# Antibody design against a Planctomycetaceae leucine-rich repeat protein

The target is a leucine-rich repeat protein (two repeats) from a Planctomycetaceae bacterium.

Target sequence: MTAVLLKGSRVGDETVATLHETPNIEALDLSDTLVTDESLQIIGGMAQLRILFLDRSNVSGVDLSDLGKLTRLQYLGVTVLGLTEDARAELQRQLPEVSISDD

Starting heavy (HC) and light (LC) chains, each numbered sequentially: VH: QVQLQQSGAELVKPGASVKLSCKASGYDFTYHYMQWVKQRPGQGLEWIGEIRPIFASTNYNQKFKGKATLTVDTSSSTAYMQLSSLTSEDSAVYYCANDKTYSSYWGQGTTLTVSS VL: DVVMTQTPLSLPVSLGDQASISCRSSQSLQMLNGENELHWYLQKPGQSPKLLIYKASNRASGVPDRFSGSGSGTDFTLKISRVEAEDLGVYFCSQGLVSPRTFGGGTKLEIK

In silico complex, binder last:
Amino acid sequence: MTAVLLKGSRVGDETVATLHETPNIEALDLSDTLVTDESLQIIGGMAQLRILFLDRSNVSGVDLSDLGKLTRLQYLGVTVLGLTEDARAELQRQLPEVSISDD
Amino acid sequence: QVQLQQSGAELVKPGASVKLSCKASGYDFTYHYMQWVKQRPGQGLEWIGEIRPIFASTNYNQKFKGKATLTVDTSSSTAYMQLSSLTSEDSAVYYCANDKTYSSYWGQGTTLTVSS
Amino acid sequence: DVVMTQTPLSLPVSLGDQASISCRSSQSLQMLNGENELHWYLQKPGQSPKLLIYKASNRASGVPDRFSGSGSGTDFTLKISRVEAEDLGVYFCSQGLVSPRTFGGGTKLEIK
Repeated sequence: MTAVLLKGSRVGDETVATLHETPNIEALDLSDTLVTDESLQIIGGMAQLRILFLDRSNVSGVDLSDLGKLTRLQYLGVTVLGLTEDARAELQRQLPEVSISDD
Repeated sequence: QVQLQQSGAELVKPGASVKLSCKASGYDFTYHYMQWVKQRPGQGLEWIGEIRPIFASTNYNQKFKGKATLTVDTSSSTAYMQLSSLTSEDSAVYYCANDKTYSSYWGQGTTLTVSS
Repeated sequence: DVVMTQTPLSLPVSLGDQASISCRSSQSLQMLNGENELHWYLQKPGQSPKLLIYKASNRASGVPDRFSGSGSGTDFTLKISRVEAEDLGVYFCSQGLVSPRTFGGGTKLEIK
């Protein structure tokens, strides 16, 4: 499993922008980072992702639709983001098998 | 059913270390945070920290850095907390918990007594 | 750290009384979607804490409707409409918005 673990670092969207050059990322932990919604389009292009953690980042949780392209996603951590019921429901419809942790 | 079975009561001397365990069953241990909470008699609850077993990713309350070390053994679905340099202030009941916003499962607690 | 202040520290009641417990946070617990990361627990004597109310106002599974939570931002209230003997114990509020998670000091609900 190819994993990029940046949890708790001061990285932001500029660091995520460099990750599209790293092929076959299967796990990405951006918990407790400065990443915002601006990174969601890039993350949504990481087609091999099985695990994505965004807990306590600056992602707003209002619109996660860019993540709907992650057809291999199994686990999504989005705790303490203010995930709306509409955003959760839409993502779950797009990815029926994903386990979403939004608490 | 989710179950968190904690290790038995410990009586230890000041200056020693102790390792408490929390065996989980009934859910996917690898991907969810396990949390640890301290409660001294007649006092409130103090959050110690959490570990997500995949990648052993930890968050600590600053007050417990250097005191508590959280680890996991994913093959046995067991979380551990080691407490070092024990003093009487460490005498408490310690809980592990899979404590989410809308679902909460706590172990039964482990009583630690630090006494000369 | 977010400081959680509960009042009162002790709440003597008679069975059947209404009880009200206040929790204040040192900063807003409200997220962008309007929800508040404020939770209530009951610890009965000899037991571990059990979740009662999550996100300020939602009852956890199996919690009787005599328990209700309200409030937003920094000020929150737990109400018990008619106290029963099984409600006795210590009530804690907690916040999960900002690490470290923090708890209020507790309110002991006891028979006067």

All structures and effects described here are a model's predictions, unverified by experiment.

## The light chain edge and the Asp103 tail

What does LC p.Asn33Ala do? It outperforms the starting design in silico and is kept. Asparagine hydrogen-bonds to the backbone of target Gly82 and Leu83, whereas alanine only grazes Gly82. Neighbouring contacts disappear too, so the contacts leave this gain unexplained.

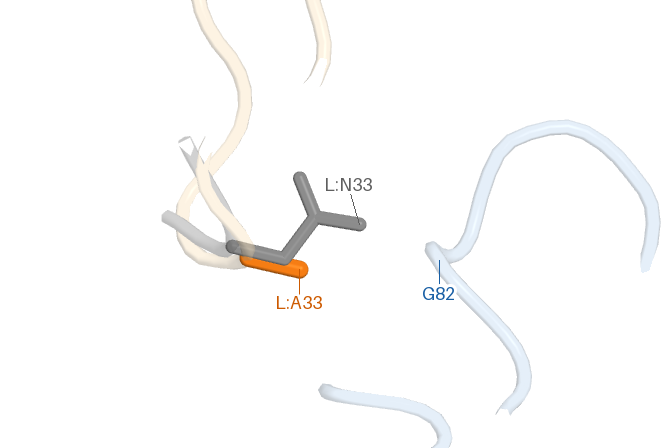
LC p.Asn33Ala near target Gly82, with the old side chain gray, the new one orange and the target blue. Each close-up shows one of several predicted models, with close polar atoms joined by dashes; the description keeps to bonds found in a majority of the models.

How do HC p.Tyr33Gly and HC p.Asp99Ser fare together? They come out far behind in the prediction. HC Tyr33 rests against target Lys7 and HC Asp99 brushes target Arg56; afterwards, the model cannot place the antibody reliably. Losing the ring may leave a cavity, though either substitution could be responsible.

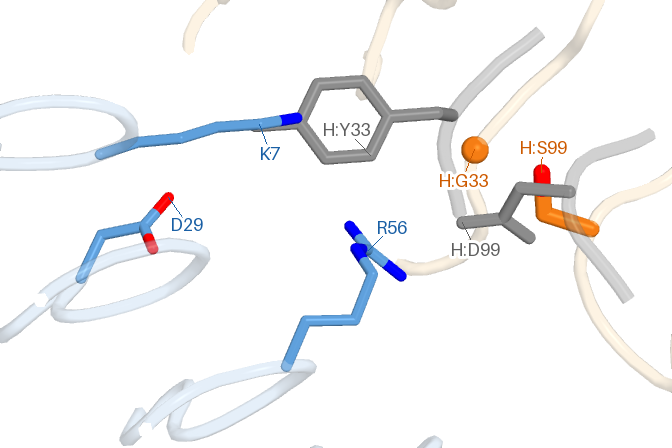
HC p.Tyr33Gly and HC p.Asp99Ser with target Lys7, Asp29 and Arg56.

What about HC p.Tyr102Arg with LC p.Leu32Arg? Predicted binding is stronger, and both carry forward. HC Arg102 retains tyrosine's hold on target Asp103 and adds a salt bridge to target Asp102, while LC Arg32 presses against target Asn58, which leucine only skims. A positive charge plausibly suits the acidic tail, but the credit is shared.

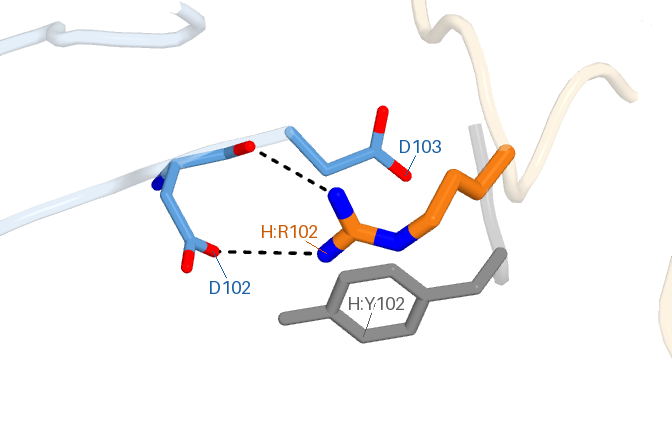
HC p.Tyr102Arg with target Asp102 and Asp103.

What happens with HC p.Lys100Glu and LC p.Glu35Ser? The pair underperforms the best design so far in silico. HC Lys100 lies against target Asp103, but glutamate finds no stable partner. LC Ser35 gives up packing on target Leu81, and the antibody shifts, losing hydrogen bonds to the tail.

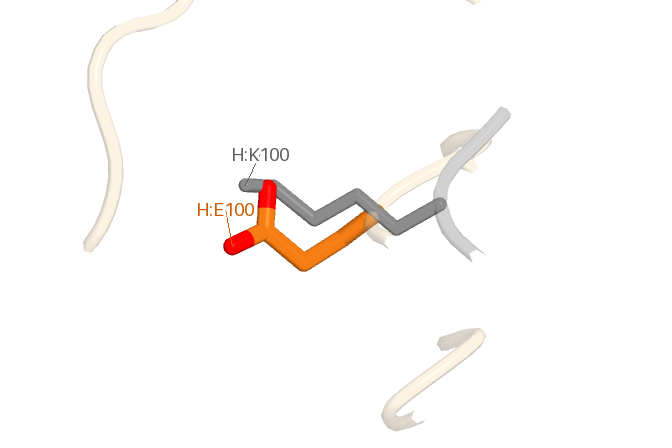
The site of HC p.Lys100Glu.

And if LC p.Glu35Ser accompanies HC p.Lys100Pro instead? This is predicted to be neutral, and neither is kept. The antibody shifts again, with proline only skimming target Thr79, Asp102 and Asp103. Since both rounds share the serine, glutamate appears to be the poorer choice at HC 100, probably because the acidic tail repels it.

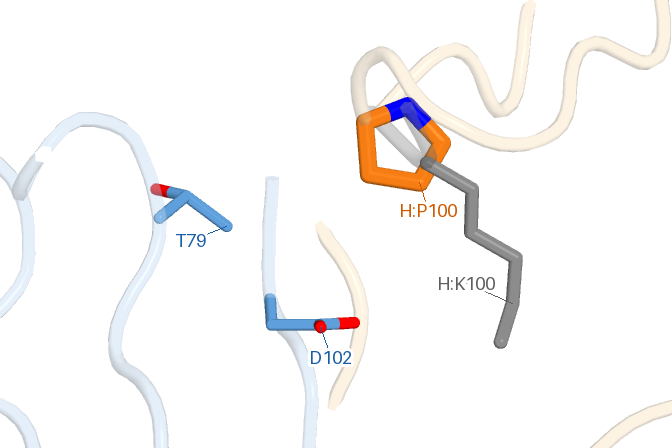
HC p.Lys100Pro with target Thr79 and Asp102.

## The strand face and its borders

How does HC p.Asp28Asn compare? Predicted binding is weaker. Aspartate hydrogen-bonds to target Tyr75, which asparagine hardly reaches. The two are similar in size, so the charged carboxylate is probably the better acceptor for that hydroxyl.

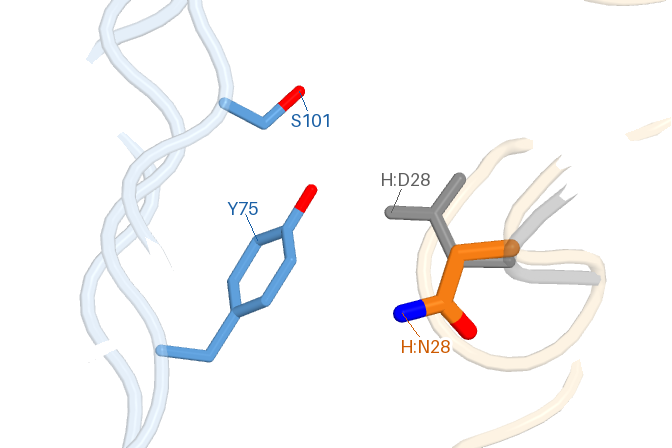
HC p.Asp28Asn with target Tyr75 and Ser101.

What comes of HC p.Phe55Leu with HC p.Asn59Arg? They are predicted to be strongly deleterious. HC Phe55 covers target Ala3, Leu5, Ala27 and Phe53, of which leucine retains only Phe53. HC 59 goes from brushing target Lys7 to placing a positive charge beside target Arg56, and the antibody shifts. Lost hydrophobic cover and repulsion could both contribute.

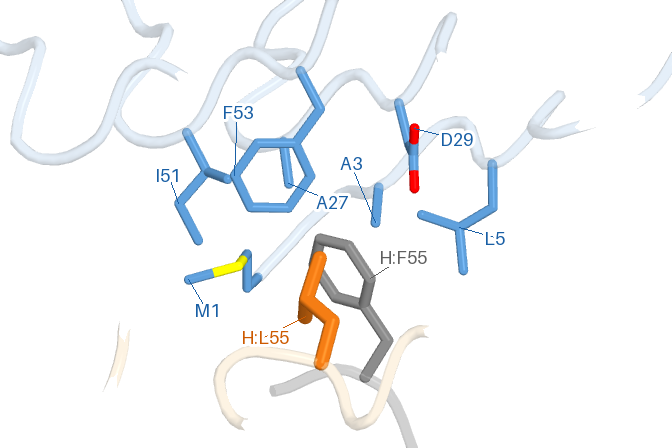
HC p.Phe55Leu with target Ala3, Leu5, Ala27, Phe53 and nearby residues.

Where do HC p.His32Arg and LC p.Ser99Ala lead? They come out ahead in the prediction and are retained. Histidine hydrogen-bonds to target Tyr75; the longer arginine instead reaches target Ser101 and the Asp103 backbone. LC 99 makes no lasting contact either way, so arginine is the likelier cause, though it is not tested alone.

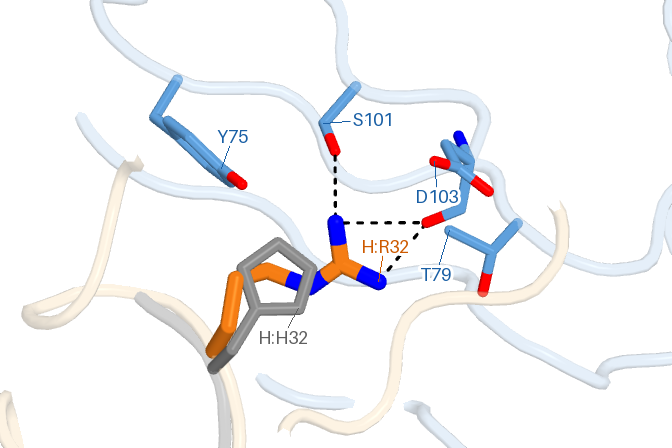
HC p.His32Arg with target Tyr75, Thr79, Ser101 and Asp103.

## The Val80 loop and the Lys7 side

What is the effect of HC p.Ser57Thr plus LC p.Met31Leu? The pair is predicted to be beneficial and joins the best design so far. LC Leu31 nestles against target Val80 and Leu81, where methionine meets only Val80. HC 57 remains peripheral, skimming target Leu5 and Asp29 rather than Leu5 and Lys7. Broader hydrophobic packing may explain the gain, though neither substitution is isolated.

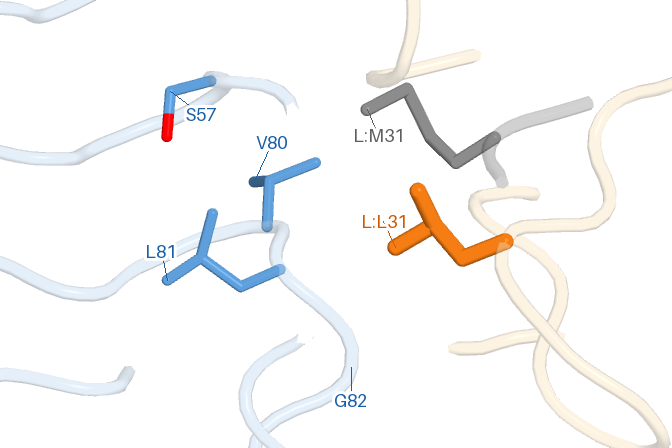
LC p.Met31Leu with target Ser57, Val80, Leu81 and Gly82.

What does LC p.Leu97Pro bring? It comes out level in the prediction and is not adopted. Leucine just reaches target Val80 and proline makes no consistent contact, suggesting that little depends on this touch.

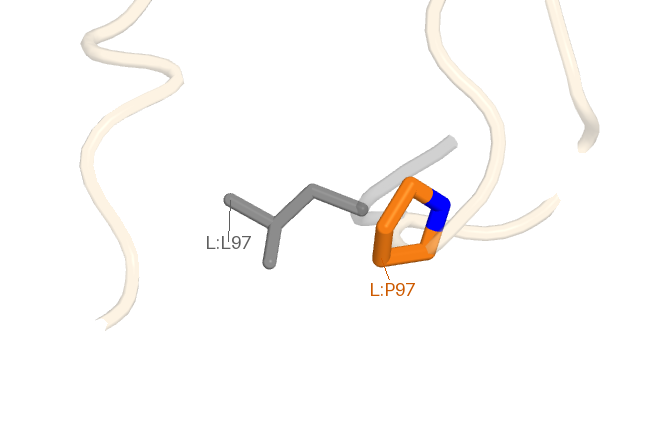
The site of LC p.Leu97Pro.

How does HC p.Thr57Lys play out? Predicted binding is much weaker. Threonine's light contacts with target Leu5 and Asp29 vanish, and lysine settles on nothing. A long, positive side chain may be unwelcome so near target Lys7, although the contacts alone hardly explain so large a drop.

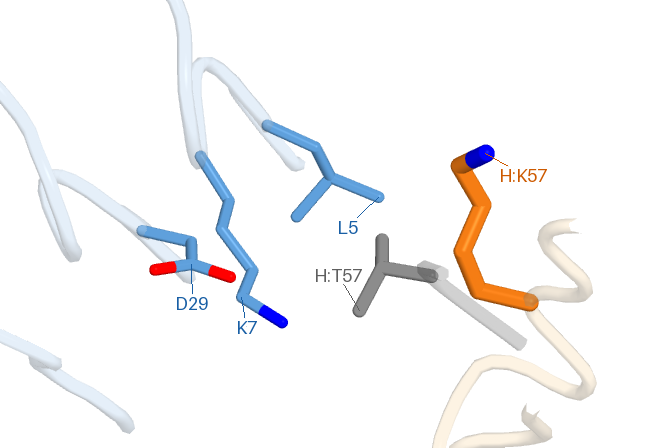
HC p.Thr57Lys with target Leu5, Lys7 and Asp29.

## The tail and the central charges

What follows from HC p.Lys100Arg with LC p.Gly96Ser? The combination comes out behind in the prediction. Arginine lies against target Asp103 as lysine does, while LC 96 loses its faint contact with target Val80. Serine might disturb a loop shape that glycine allows, but the contacts offer no clear cause.

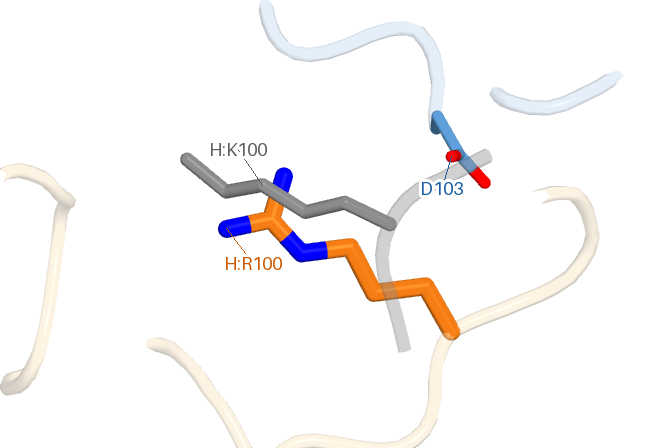
HC p.Lys100Arg with target Asp103.

What about HC p.Tyr33Ile alongside HC p.Ser103Asn? They underperform badly in silico. HC Tyr33 lightly spans target Lys7, Ser31, Asp32 and Arg56; isoleucine reaches only Lys7 and Arg56. HC Asn103 keeps a hydrogen bond to target Asp103 but loses the one from serine's backbone. Both replacements of HC Tyr33 coincide with large drops, hinting that its ring matters, though neither comes alone.

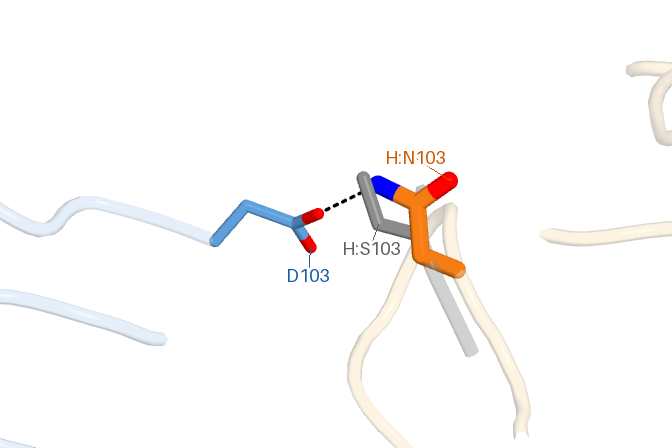
HC p.Ser103Asn with target Asp103.

How do HC p.Arg52Thr and LC p.Arg32Lys perform? Predicted binding is far weaker. HC Arg52 forms salt bridges with target Asp29 and Asp55 and a hydrogen bond with Ser31. Threonine loses these, keeping contact with target Phe53 and bonding to Lys7. LC Lys32 also drops arginine's hydrogen bond to the target Gly82 backbone. The missing salt bridges are the likeliest cause, but both substitutions may contribute.

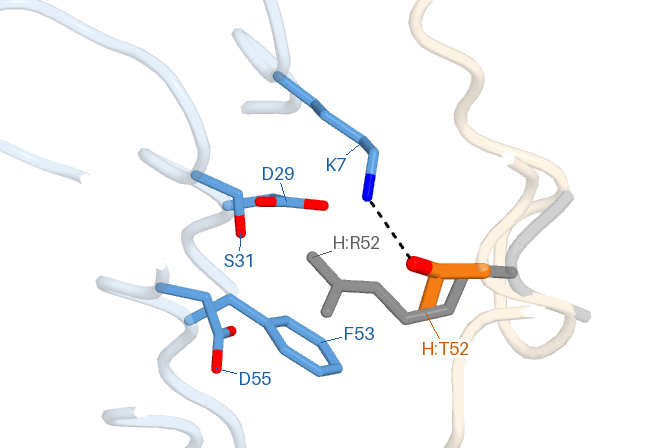
HC p.Arg52Thr with target Lys7, Asp29, Ser31, Phe53 and Asp55.

What does HC p.Thr101Leu change? It is predicted to be deleterious. The backbone hydrogen bond to target Asp103 persists, so the contacts give no explanation. Perhaps a larger, greasier side chain suits this polar spot less well.

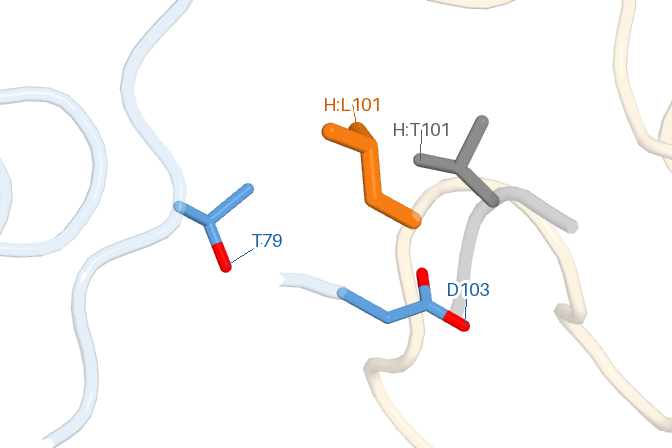
HC p.Thr101Leu with target Thr79 and Asp103.

What results from HC p.Tyr31Phe with LC p.Leu31Asn? The pair falls far behind in the prediction. HC Phe31 keeps tyrosine's contact with target Tyr75 but loses Ile51, and polar LC Asn31 merely grazes target Val80 and Gly82 where leucine packs on Val80 and Leu81. Reduced packing at either site could be to blame, and the HC Arg52 salt bridge to target Asp29 disappears too.

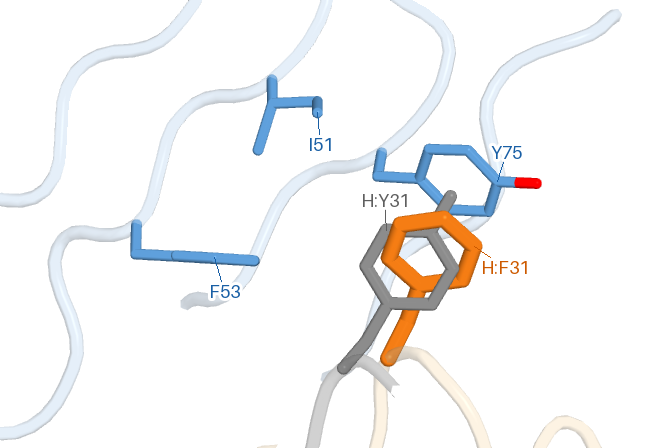
HC p.Tyr31Phe with target Ile51, Phe53 and Tyr75.

## The whole interface

The best design overall comes from the ninth round and far outperforms the start in silico, with a confidently modelled interface. It carries HC p.His32Arg, p.Ser57Thr and p.Tyr102Arg, plus LC p.Met31Leu, p.Leu32Arg, p.Asn33Ala and p.Ser99Ala.

Final sequences: VH: QVQLQQSGAELVKPGASVKLSCKASGYDFTYRYMQWVKQRPGQGLEWIGEIRPIFATTNYNQKFKGKATLTVDTSSSTAYMQLSSLTSEDSAVYYCANDKTRSSYWGQGTTLTVSS VL: DVVMTQTPLSLPVSLGDQASISCRSSQSLQLRAGENELHWYLQKPGQSPKLLIYKASNRASGVPDRFSGSGSGTDFTLKISRVEAEDLGVYFCSQGLVAPRTFGGGTKLEIK

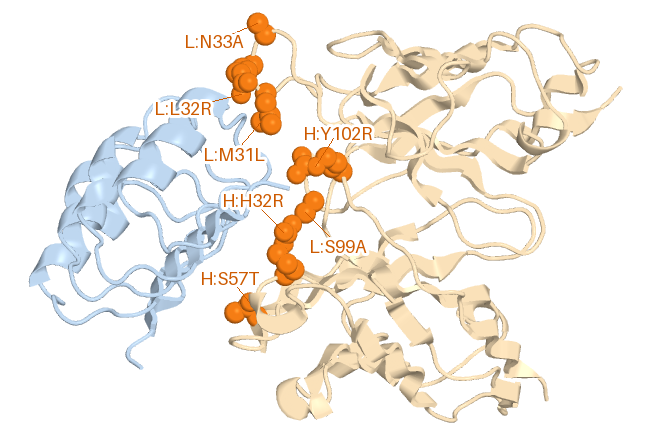
The final complex, with the target pale blue, the antibody pale orange and side chains that differ from the start as orange spheres.

The predictions favor aromatic cover on the target's strands: HC Phe55 over Ala3, Leu5 and Ala27, and HC Tyr31 against Ile51 and Tyr75, with HC Asp28 accepting a hydrogen bond from Tyr75. In the centre, they favor HC Arg52 between target Asp29 and Asp55, HC Glu50 opposite target Arg56, and tyrosine at HC 33.

At the target's acidic tail, they favor arginines at HC 32 and 102, with small polar HC Thr101 and Ser103 bonding through their backbones. The target's Val80–Gly82 loop appears to suit hydrophobic LC Leu31, hydrogen-bonding LC Arg32 and small LC Ala33.

Many of these preferences rest on paired substitutions. With that caveat, the predictions argue against an acid at HC 100, long positive side chains at HC 57 or 59 near target Lys7 and Arg56, leucine at HC 101, and trimming the aromatics that face the target.